The target was methylglyoxal synthase.

Target sequence: MTIAILAHDSRKELALQFCTAYSAILSRNNVIATGTTGRMLAQTTGLPVHCYLSGKLGGVQQITSRVACDEVDLVLFFRDPLKADAASLTEQNLLRLCDMHSVPIATNIATAEVLLRGLDQGDLDYREGMHPALIEPIPVVQARAV

Starting binder sequence: SSFKDAYKELLAFVIERANFIKKMGASKKTMNELNAKFEELKKLIAVIKDNDEAILKRRIKAASKVFAKVFEILDDFREQ

The two are predicted to dock like this:
């Protein structure tokens, strides 16, 4: 399963604490993240994390593209509830694409805990029929990079 | 707003990033590749309509594949 992790700046420490607590589950899956969050996760947990650009520099858009291609099974997006600059069109687009592609998305720690435990118990295994093309050999263009 | 509007804004964003790397010394070959992809994206975005979910998913996927390649090219130029 592929798990995408994003966090607003004010939520990055919370995201790190959560991922440290659940590092055993995360280690059994493919983890992708926005650049700053992903580097912090990799340093703190030692997990291999595919890091995209930072959220303000295109990282959210890169993850959104993976969702649109049926390459993501769970999104953990630790949002700041006080952020007055309404979610960018890109963040709104991520949410709508998750709805369209039936991708579970958590926007807070309580939801993230329930969904991640459910994934580990096999509750998302039905999704494997949704990515038969993802078993093809991964070309160099899909190489994981920081 | 519509998915088309969201992807038009994304295209404007990546064009702005391309102009930045041009000033930072990106090769003519790199800029020609980016500009070709921008023209392809304009065509793909033009047919995005929020009227049939199955058609919309296919069109967004096509545009997203091209955006992913644009982001790969831009990622090769580290932020200063």
């Amino acid at each position: 399963m592929t798990i995408a992790i994003l966090a607003h700046d004010s939520r990055k420490e919370l995201a790190l604490q959560f991922c440290t607590a659940y590092s055993a589950i995360l280690s059994r899956n493919n983890v992708i993240a926005t650049g700053t969050t992903g580097r912090m996760l990799a340093q703190t947990t030692g997990l291999p994390v595919h890091c995209y650009l930072s959220g303000k520099l295109g990282g959210v858009q890169q993850i959104t593209s993976r969702v649109a291609c049926d390459e993501v099974d769970l999104v953990l997006f630790f949002r700041d509830p006080l952020k007055a600059d309404a979610a960018s069109l890109t963040e709104q687009n991520l949410l709508r694409l998750c709805d369209m592609h039936s991708v579970p998305i958590a926007t807070n720690i309580a939801t993230a805990e329930v969904l991640l435990r459910g994934l580990d118990q096999g509750d998302l295994d039905y999704r494997e029929g949704m990515h038969p093309a993802l078993i093809e050999p991964i070309p160099v263009v899909q190489a994981r990079a920081v | 707003s519509s998915f088309k509007d969201a992807y038009k804004e994304l295209l404007a964003f990546v064009i702005e990033r391309a102009n930045f790397i041009k000033k930072m010394g990106a090769s003519k070959k790199t800029m020609n590749e980016l500009n070709a992809k921008f023209e392809e994206l304009k065509k793909l975005i033009a047919v995005i309509k929020d009227n049939d979910e199955a058609i919309l998913k296919r069109r967004i996927k096509a545009a997203s594949k091209v955006f992913a390649k644009v982001f790969e090219i831009l990622d090769d130029f580290r932020e200063q």

All structures and binding outcomes described here were computed rather than measured.

The first mutant, p.Phe13Thr + p.Lys57Tyr, left predicted binding about level with the starting design, which remained the template. Binder Phe13 had rested on target Leu57 and Gly58, whereas threonine only grazed target Gln61. Binder Tyr57 kept the lysine's contact with target Met100 but not His101. The pose shifted, and binder Phe3 and Ile60 came off target Leu97.

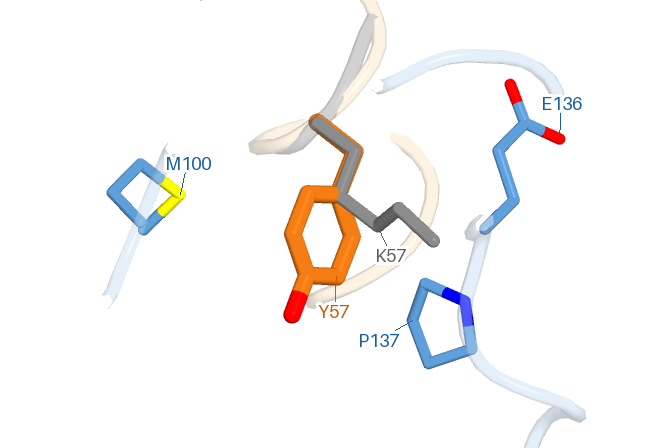
Replacement p.Lys57Tyr near target Met100, with the old binder overlaid on the new pose (old side chain gray, new one orange, target residues blue). Dashes in these pictures mark polar contacts in a single prediction; some don't hold up in repeat predictions, and the text doesn't count them.

The pair p.Phe13Leu + p.Phe71Tyr was predicted to weaken binding. Binder Phe71 had lain against target Leu53, Gly58, Gln61 and Gln62, next to the patch covered by binder Phe13. The mutant could not be placed reliably, so either the lost ring or the added hydroxyl may have been responsible.

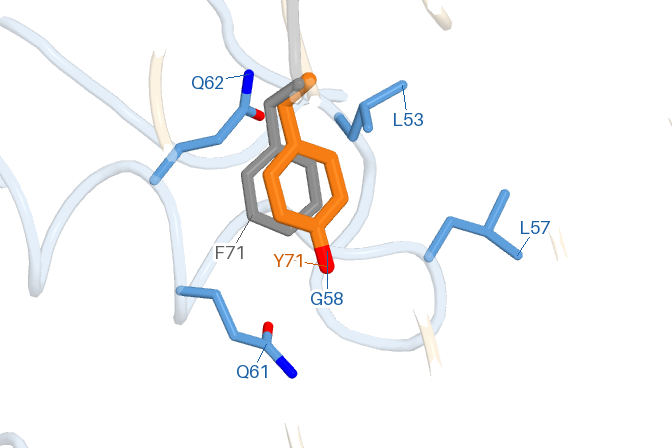
Replacement p.Phe71Tyr, overlaid on the template's pose, near target Leu53, Gly58, Gln61 and Gln62.

With p.Arg17Val + p.Glu53Trp, predicted binding was weaker, and the pose was uncertain. Valine's side chain could not supply the hydrogen bond from binder Arg17 to the backbone of target Leu57, and tryptophan may have been too bulky where binder Glu53 had met target Met100.

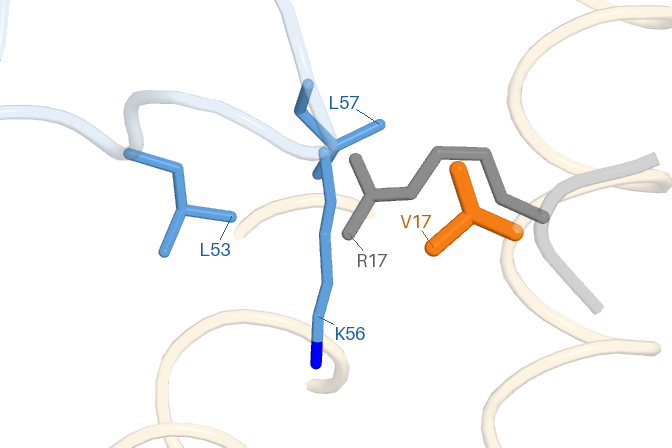
Replacement p.Arg17Val near target Leu53, Lys56 and Leu57.

Combining p.Lys57Asn + p.Phe71Gln weakened predicted binding and gave no dependable pose. It shortened the binder side chain lying on target Met100 and His101 and exchanged the ring over target Gly58 for a flexible amide, plausibly reducing packing at both sites.

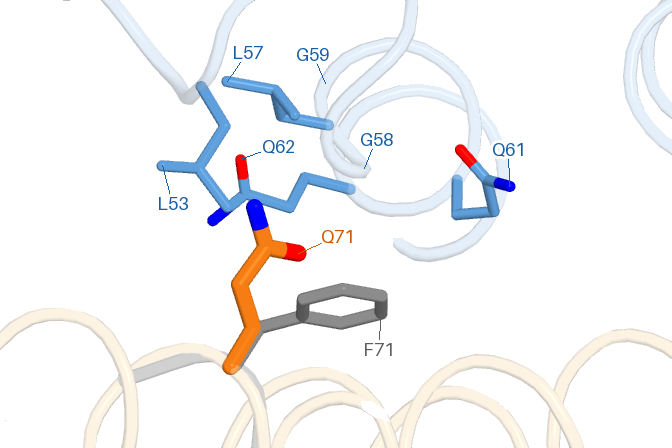
Replacement p.Phe71Gln, overlaid on the template's pose, near target Gly58, Gln61 and Gln62.

For p.Ser1Asn + p.Ala6Leu, predicted binding was essentially unchanged, and the template was kept. The backbone of binder Ser1 had hydrogen-bonded to target Arg96, while binder Ala6 had only brushed target Leu89, Asn93 and Arg96. The mutant's placement was too uncertain to show whether leucine reached further.

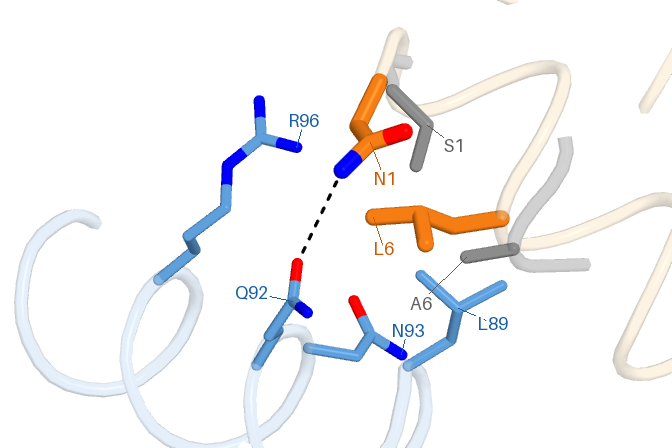
Replacements p.Ser1Asn + p.Ala6Leu near target Leu89, Asn93 and Arg96.

On its own, p.Lys61Met was predicted to weaken binding. Binder Lys61 had leaned on target Cys69, beside the acidic Asp70. Methionine offered similar length without the charge, suggesting that the charge helped in this template, though there was no reliable pose to confirm it.

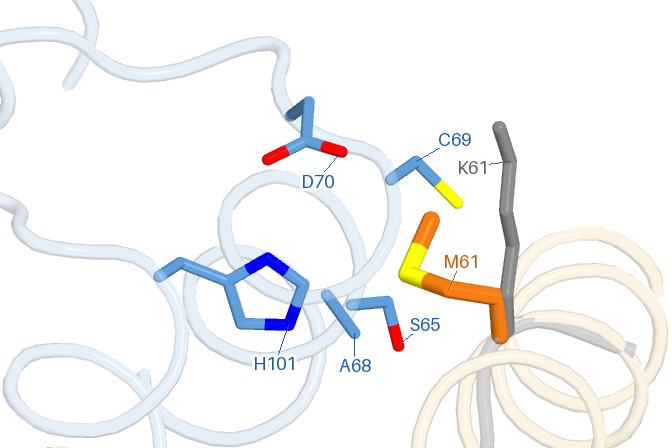
Replacement p.Lys61Met, overlaid on the template's pose, near target Cys69 and Asp70.

The mutant p.Asp75Gln + p.Glu79Met was predicted to strengthen binding greatly and became the template. Binder Gln75 kept the aspartate's packing on target Leu53 and hydrogen bond to Gln62, adding contact with target Tyr52 and a hydrogen bond to the backbone of Cys51. Binder Arg78 also settled against target Leu57, while binder position 79 made no lasting contact before or after. Glutamine's longer reach and ability to donate hydrogen bonds offered the likelier explanation, although neither replacement was tested alone.

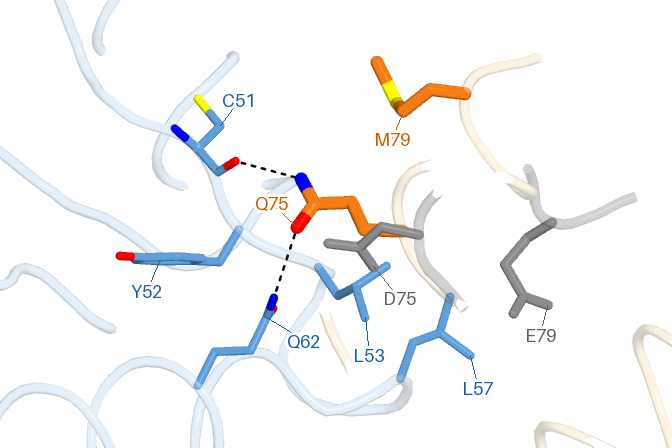
Replacements p.Asp75Gln + p.Glu79Met with target Cys51, Tyr52, Leu53 and Gln62.

After p.Phe13Val + p.Ile60Val, predicted binding was much weaker. Binder Val13 scarcely reached target Leu57, and binder Val60 only skimmed target Ala68 and Leu97, suggesting that the smaller side chains loosened both patches. Hydrogen bonds from binder Tyr7 to target Asn93 and from binder Gln75 to target Cys51 also disappeared.

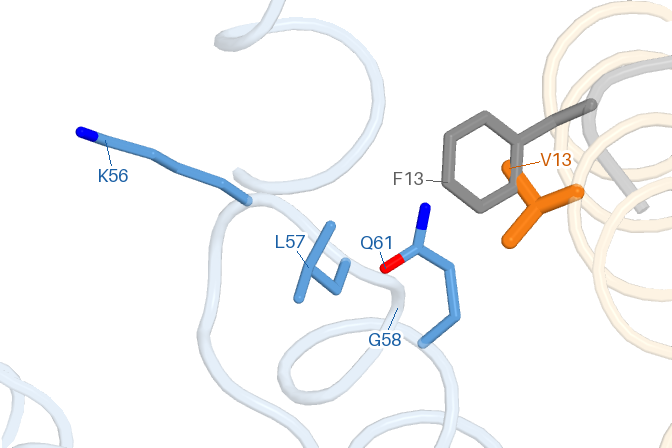
Replacement p.Phe13Val near target Leu57, Gly58 and Gln61.

Introducing p.Ala6Gln sharply weakened predicted binding. In this template binder Ala6 had packed against target Leu89. The mutant adopted a different pose, with its glutamine hydrogen-bonded to the backbone of target Ser10, Glu13 and Leu14. A polar amide may have been poorly suited to the original, partly hydrophobic site.

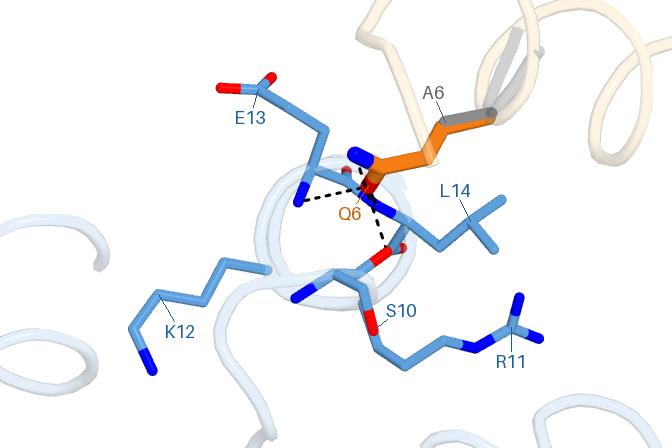
Replacement p.Ala6Gln near target Ser10, Glu13 and Leu14, with the old binder overlaid on the new pose.

The pair p.Leu10Thr + p.Lys57Asn made little difference to predicted binding and was not carried forward. Binder Thr10 still touched target Gln61, and binder Asn57 stayed on target Met100 while trading packing on His101 for a hydrogen bond. Binder Phe3 and Ala6 gained contact with target Asn93, the alanine leaving target Leu89. Both replaced positions thus seemed to tolerate smaller polar residues.

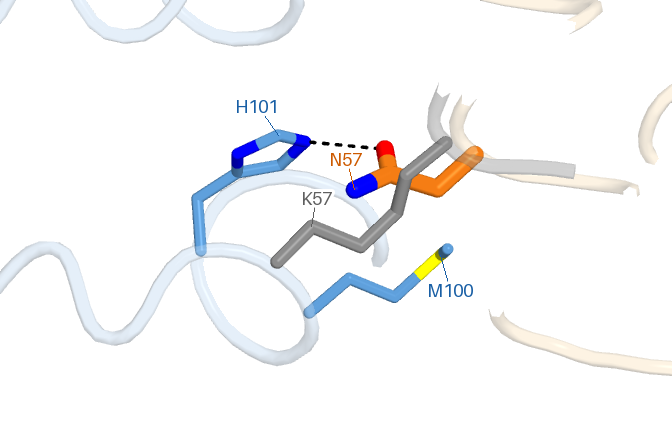
Replacement p.Lys57Asn near target Met100 and His101.

With p.Phe71Leu alone, predicted binding was far weaker, and no trustworthy pose emerged. Binder Phe71 had covered target Gly58, Gln61 and Gln62. Hydrophobicity was apparently not enough: a flat ring probably fitted the surface left open by glycine better than a branched side chain did.

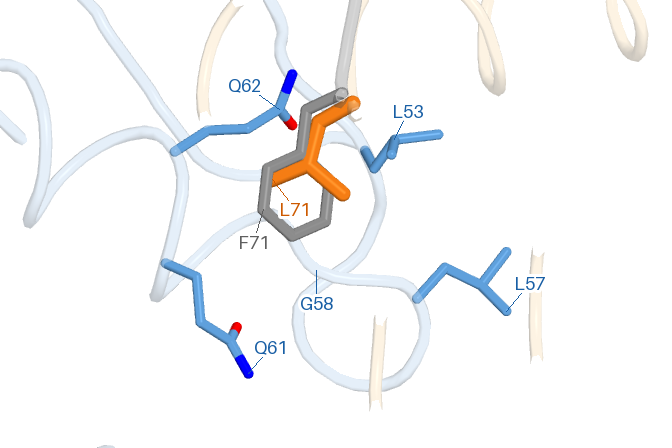
Replacement p.Phe71Leu, overlaid on the template's pose, near target Gly58, Gln61 and Gln62.

The mutant p.Lys61Val + p.Gln75Val was predicted to weaken binding greatly, and its placement was unresolved. Valine could not reproduce the side-chain hydrogen bonds from binder Gln75 to target Cys51 and Gln62, and it offered less reach than binder Lys61 toward target Cys69. Two beta-branched residues may also have destabilized the binder's third helix.

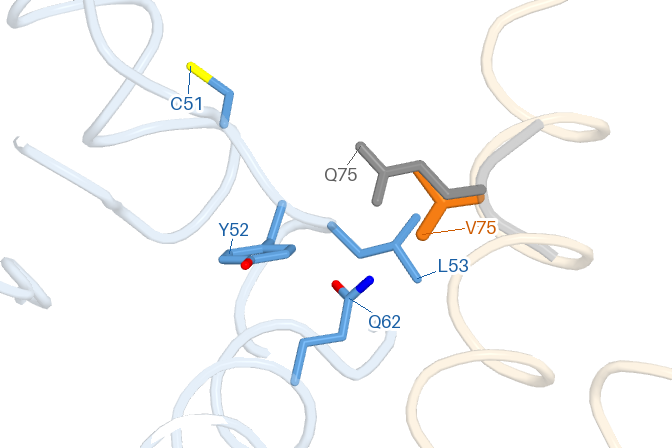
Replacement p.Gln75Val, overlaid on the template's pose, near target Cys51, Tyr52, Leu53 and Gln62.

For p.Lys57Val + p.Phe71Tyr, predicted binding was much weaker. Binder Tyr71 retained the phenylalanine's partners, while binder Val57 kept target Met100 but lost His101. Binder Ile60 gained target Met100, and binder Tyr7 lost its hydrogen bond to target Asn93. These modest changes did not readily explain the large drop, though burying the tyrosine hydroxyl may have been costly.

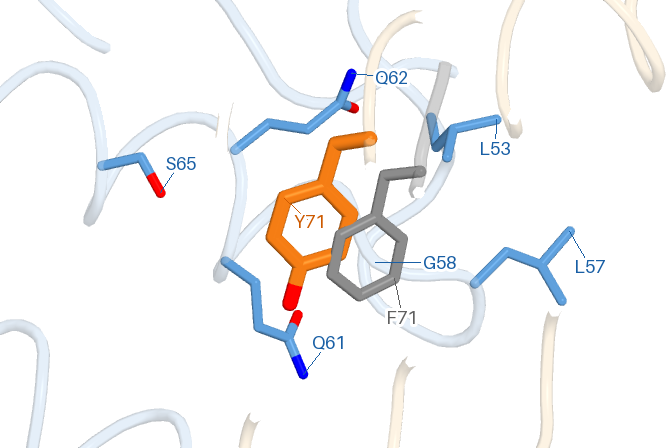
Replacement p.Phe71Tyr near target Gly58, Gln61, Gln62 and Ser65.

Together, p.Ala6Tyr + p.Met79Glu strengthened predicted binding, and both entered the template. Where alanine had met only target Leu89, binder Tyr6 spread across target Thr64, Leu89, Thr90 and Asn93. Binder position 79 returned to glutamate, still without a steady partner, so filling space with the ring was the likelier, though unisolated, cause. Binder Ile60 also gained target Met100, and binder Lys61 formed a salt bridge with target Asp70. The bond from binder Tyr7 to target Asn93 was lost here too, suggesting it was dispensable.

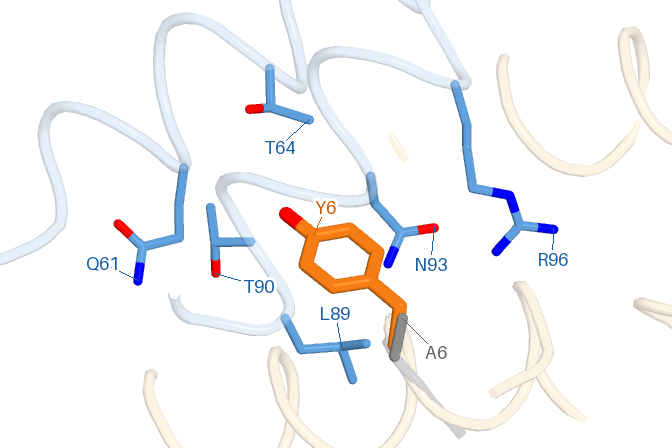
Replacement p.Ala6Tyr near target Thr64, Leu89, Thr90 and Asn93.

With p.Lys61Tyr, predicted binding held roughly steady, and the template kept its lysine. Tyrosine preserved contact with target Cys69 but gave up the salt bridge to Asp70. Binder Glu53 left target Met100, while binder Lys65 gained target Cys69, perhaps offsetting the losses.

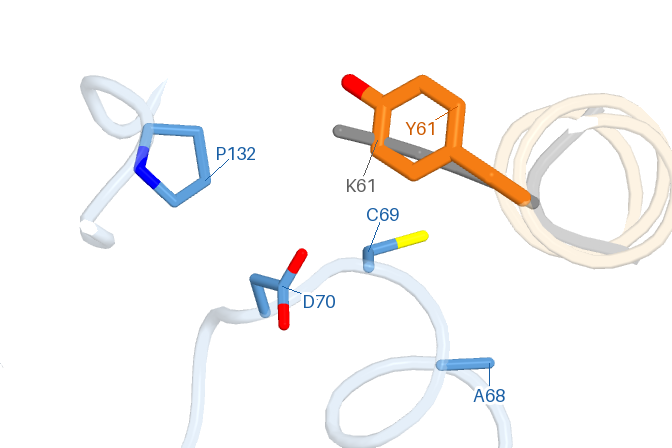
Replacement p.Lys61Tyr near target Ala68, Cys69 and Asp70.

The replacement p.Phe20Glu was predicted to strengthen binding and joined the template. Neither residue at this position in the binder's first helix made steady target contact, so direct contacts did not explain the gain. A small adjustment of the helix was possible, since binder Phe13 gained target Gln61 and binder Arg17 packed against target Leu57. Binder Glu53 lost target Met100.

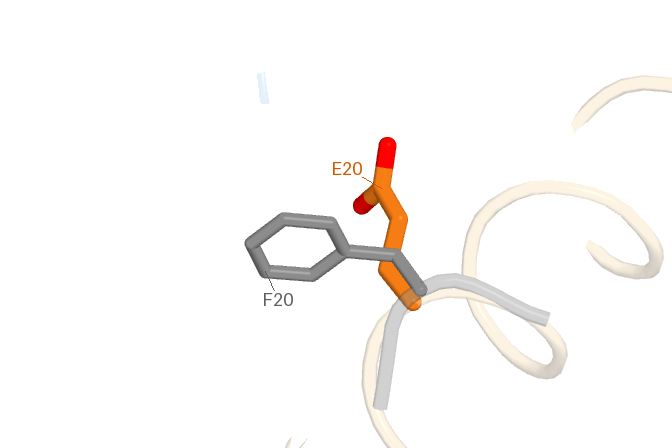
Replacement p.Phe20Glu, with no target residue close enough to be drawn.

The pair p.Ala36Glu + p.Glu72Asp left predicted binding much as it was and was not retained. Binder position 36, in the second helix, had no steady target partner either way. Binder Asp72 made a salt bridge to target Arg66 that glutamate had not, while binder Phe3 lost target Asn93.

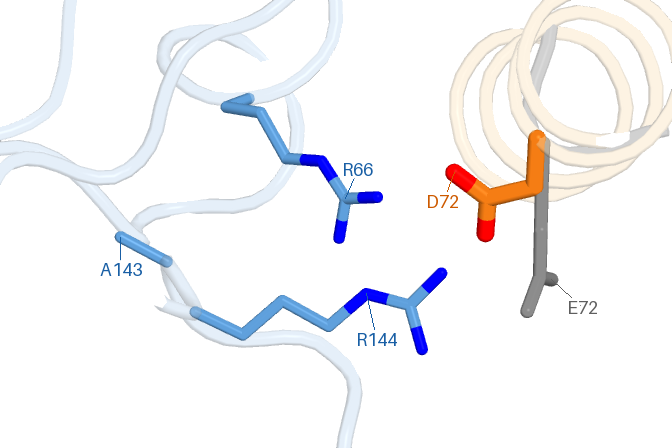
Replacement p.Glu72Asp near target Arg66, Ala143 and Arg144.

For p.Ile60Met + p.Glu72Asp, predicted binding was about the same, so the template stood. Binder Met60 covered target Leu97 and Met100 as isoleucine had, and the salt bridge to target Arg66 reappeared. Any benefit may have been cancelled as binder Phe3 lost target Asn93 and binder Tyr6 lost target Leu89 and Thr90.

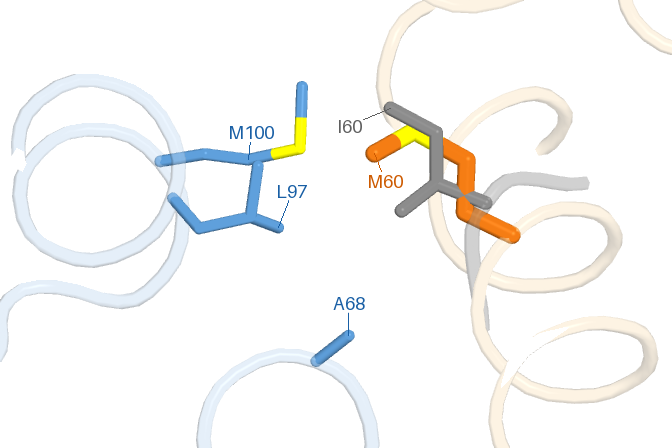
Replacement p.Ile60Met near target Ala68, Leu97 and Met100.

The best design overall carried p.Ala6Tyr + p.Phe20Glu + p.Asp75Gln. Its interface was modelled with confidence, and its predicted binding was far stronger than that of the starting design.

Final binder sequence: SSFKDYYKELLAFVIERANEIKKMGASKKTMNELNAKFEELKKLIAVIKDNDEAILKRRIKAASKVFAKVFEILQDFREQ

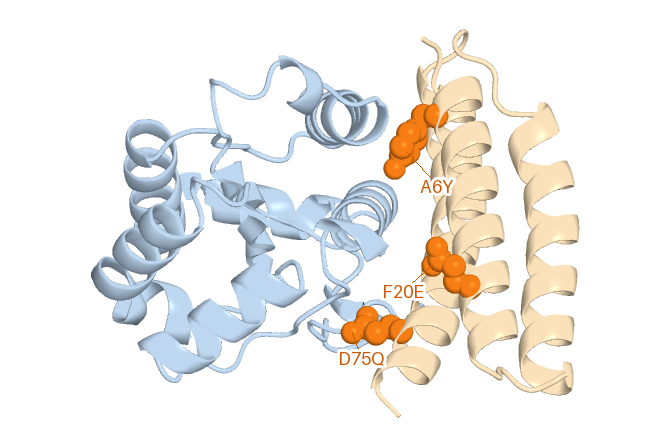
The final complex, with the target pale blue, the binder pale orange and side chains that differ from the start as orange spheres.

The predictions favored a binder whose first and third helices presented aromatic rings to the target: Phe71 over target Gly58, Gln61 and Gln62, Tyr6 against target Thr64, Leu89, Thr90 and Asn93, and, less certainly, Phe13 on target Leu57 and Gly58. They also favored glutamine at binder position 75, long enough to hydrogen-bond to both target Cys51 and Gln62. Hydrophobic binder residues Phe3 and Ile60 covered target Leu97 and Met100, with methionine a tolerated substitute for the isoleucine. Away from the contacts, glutamate was preferred to phenylalanine at binder position 20.

The clearest binder residues to avoid were leucine at 71, glutamine at 6 and methionine at 61, although tolerance of tyrosine at 61 suggested that a charge there was not essential. Tyrosine or glutamine at 71 and every valine tried accompanied weaker predicted binding, but only in paired replacements. An added salt bridge to target Arg66 brought no net predicted gain in either mutant that formed it.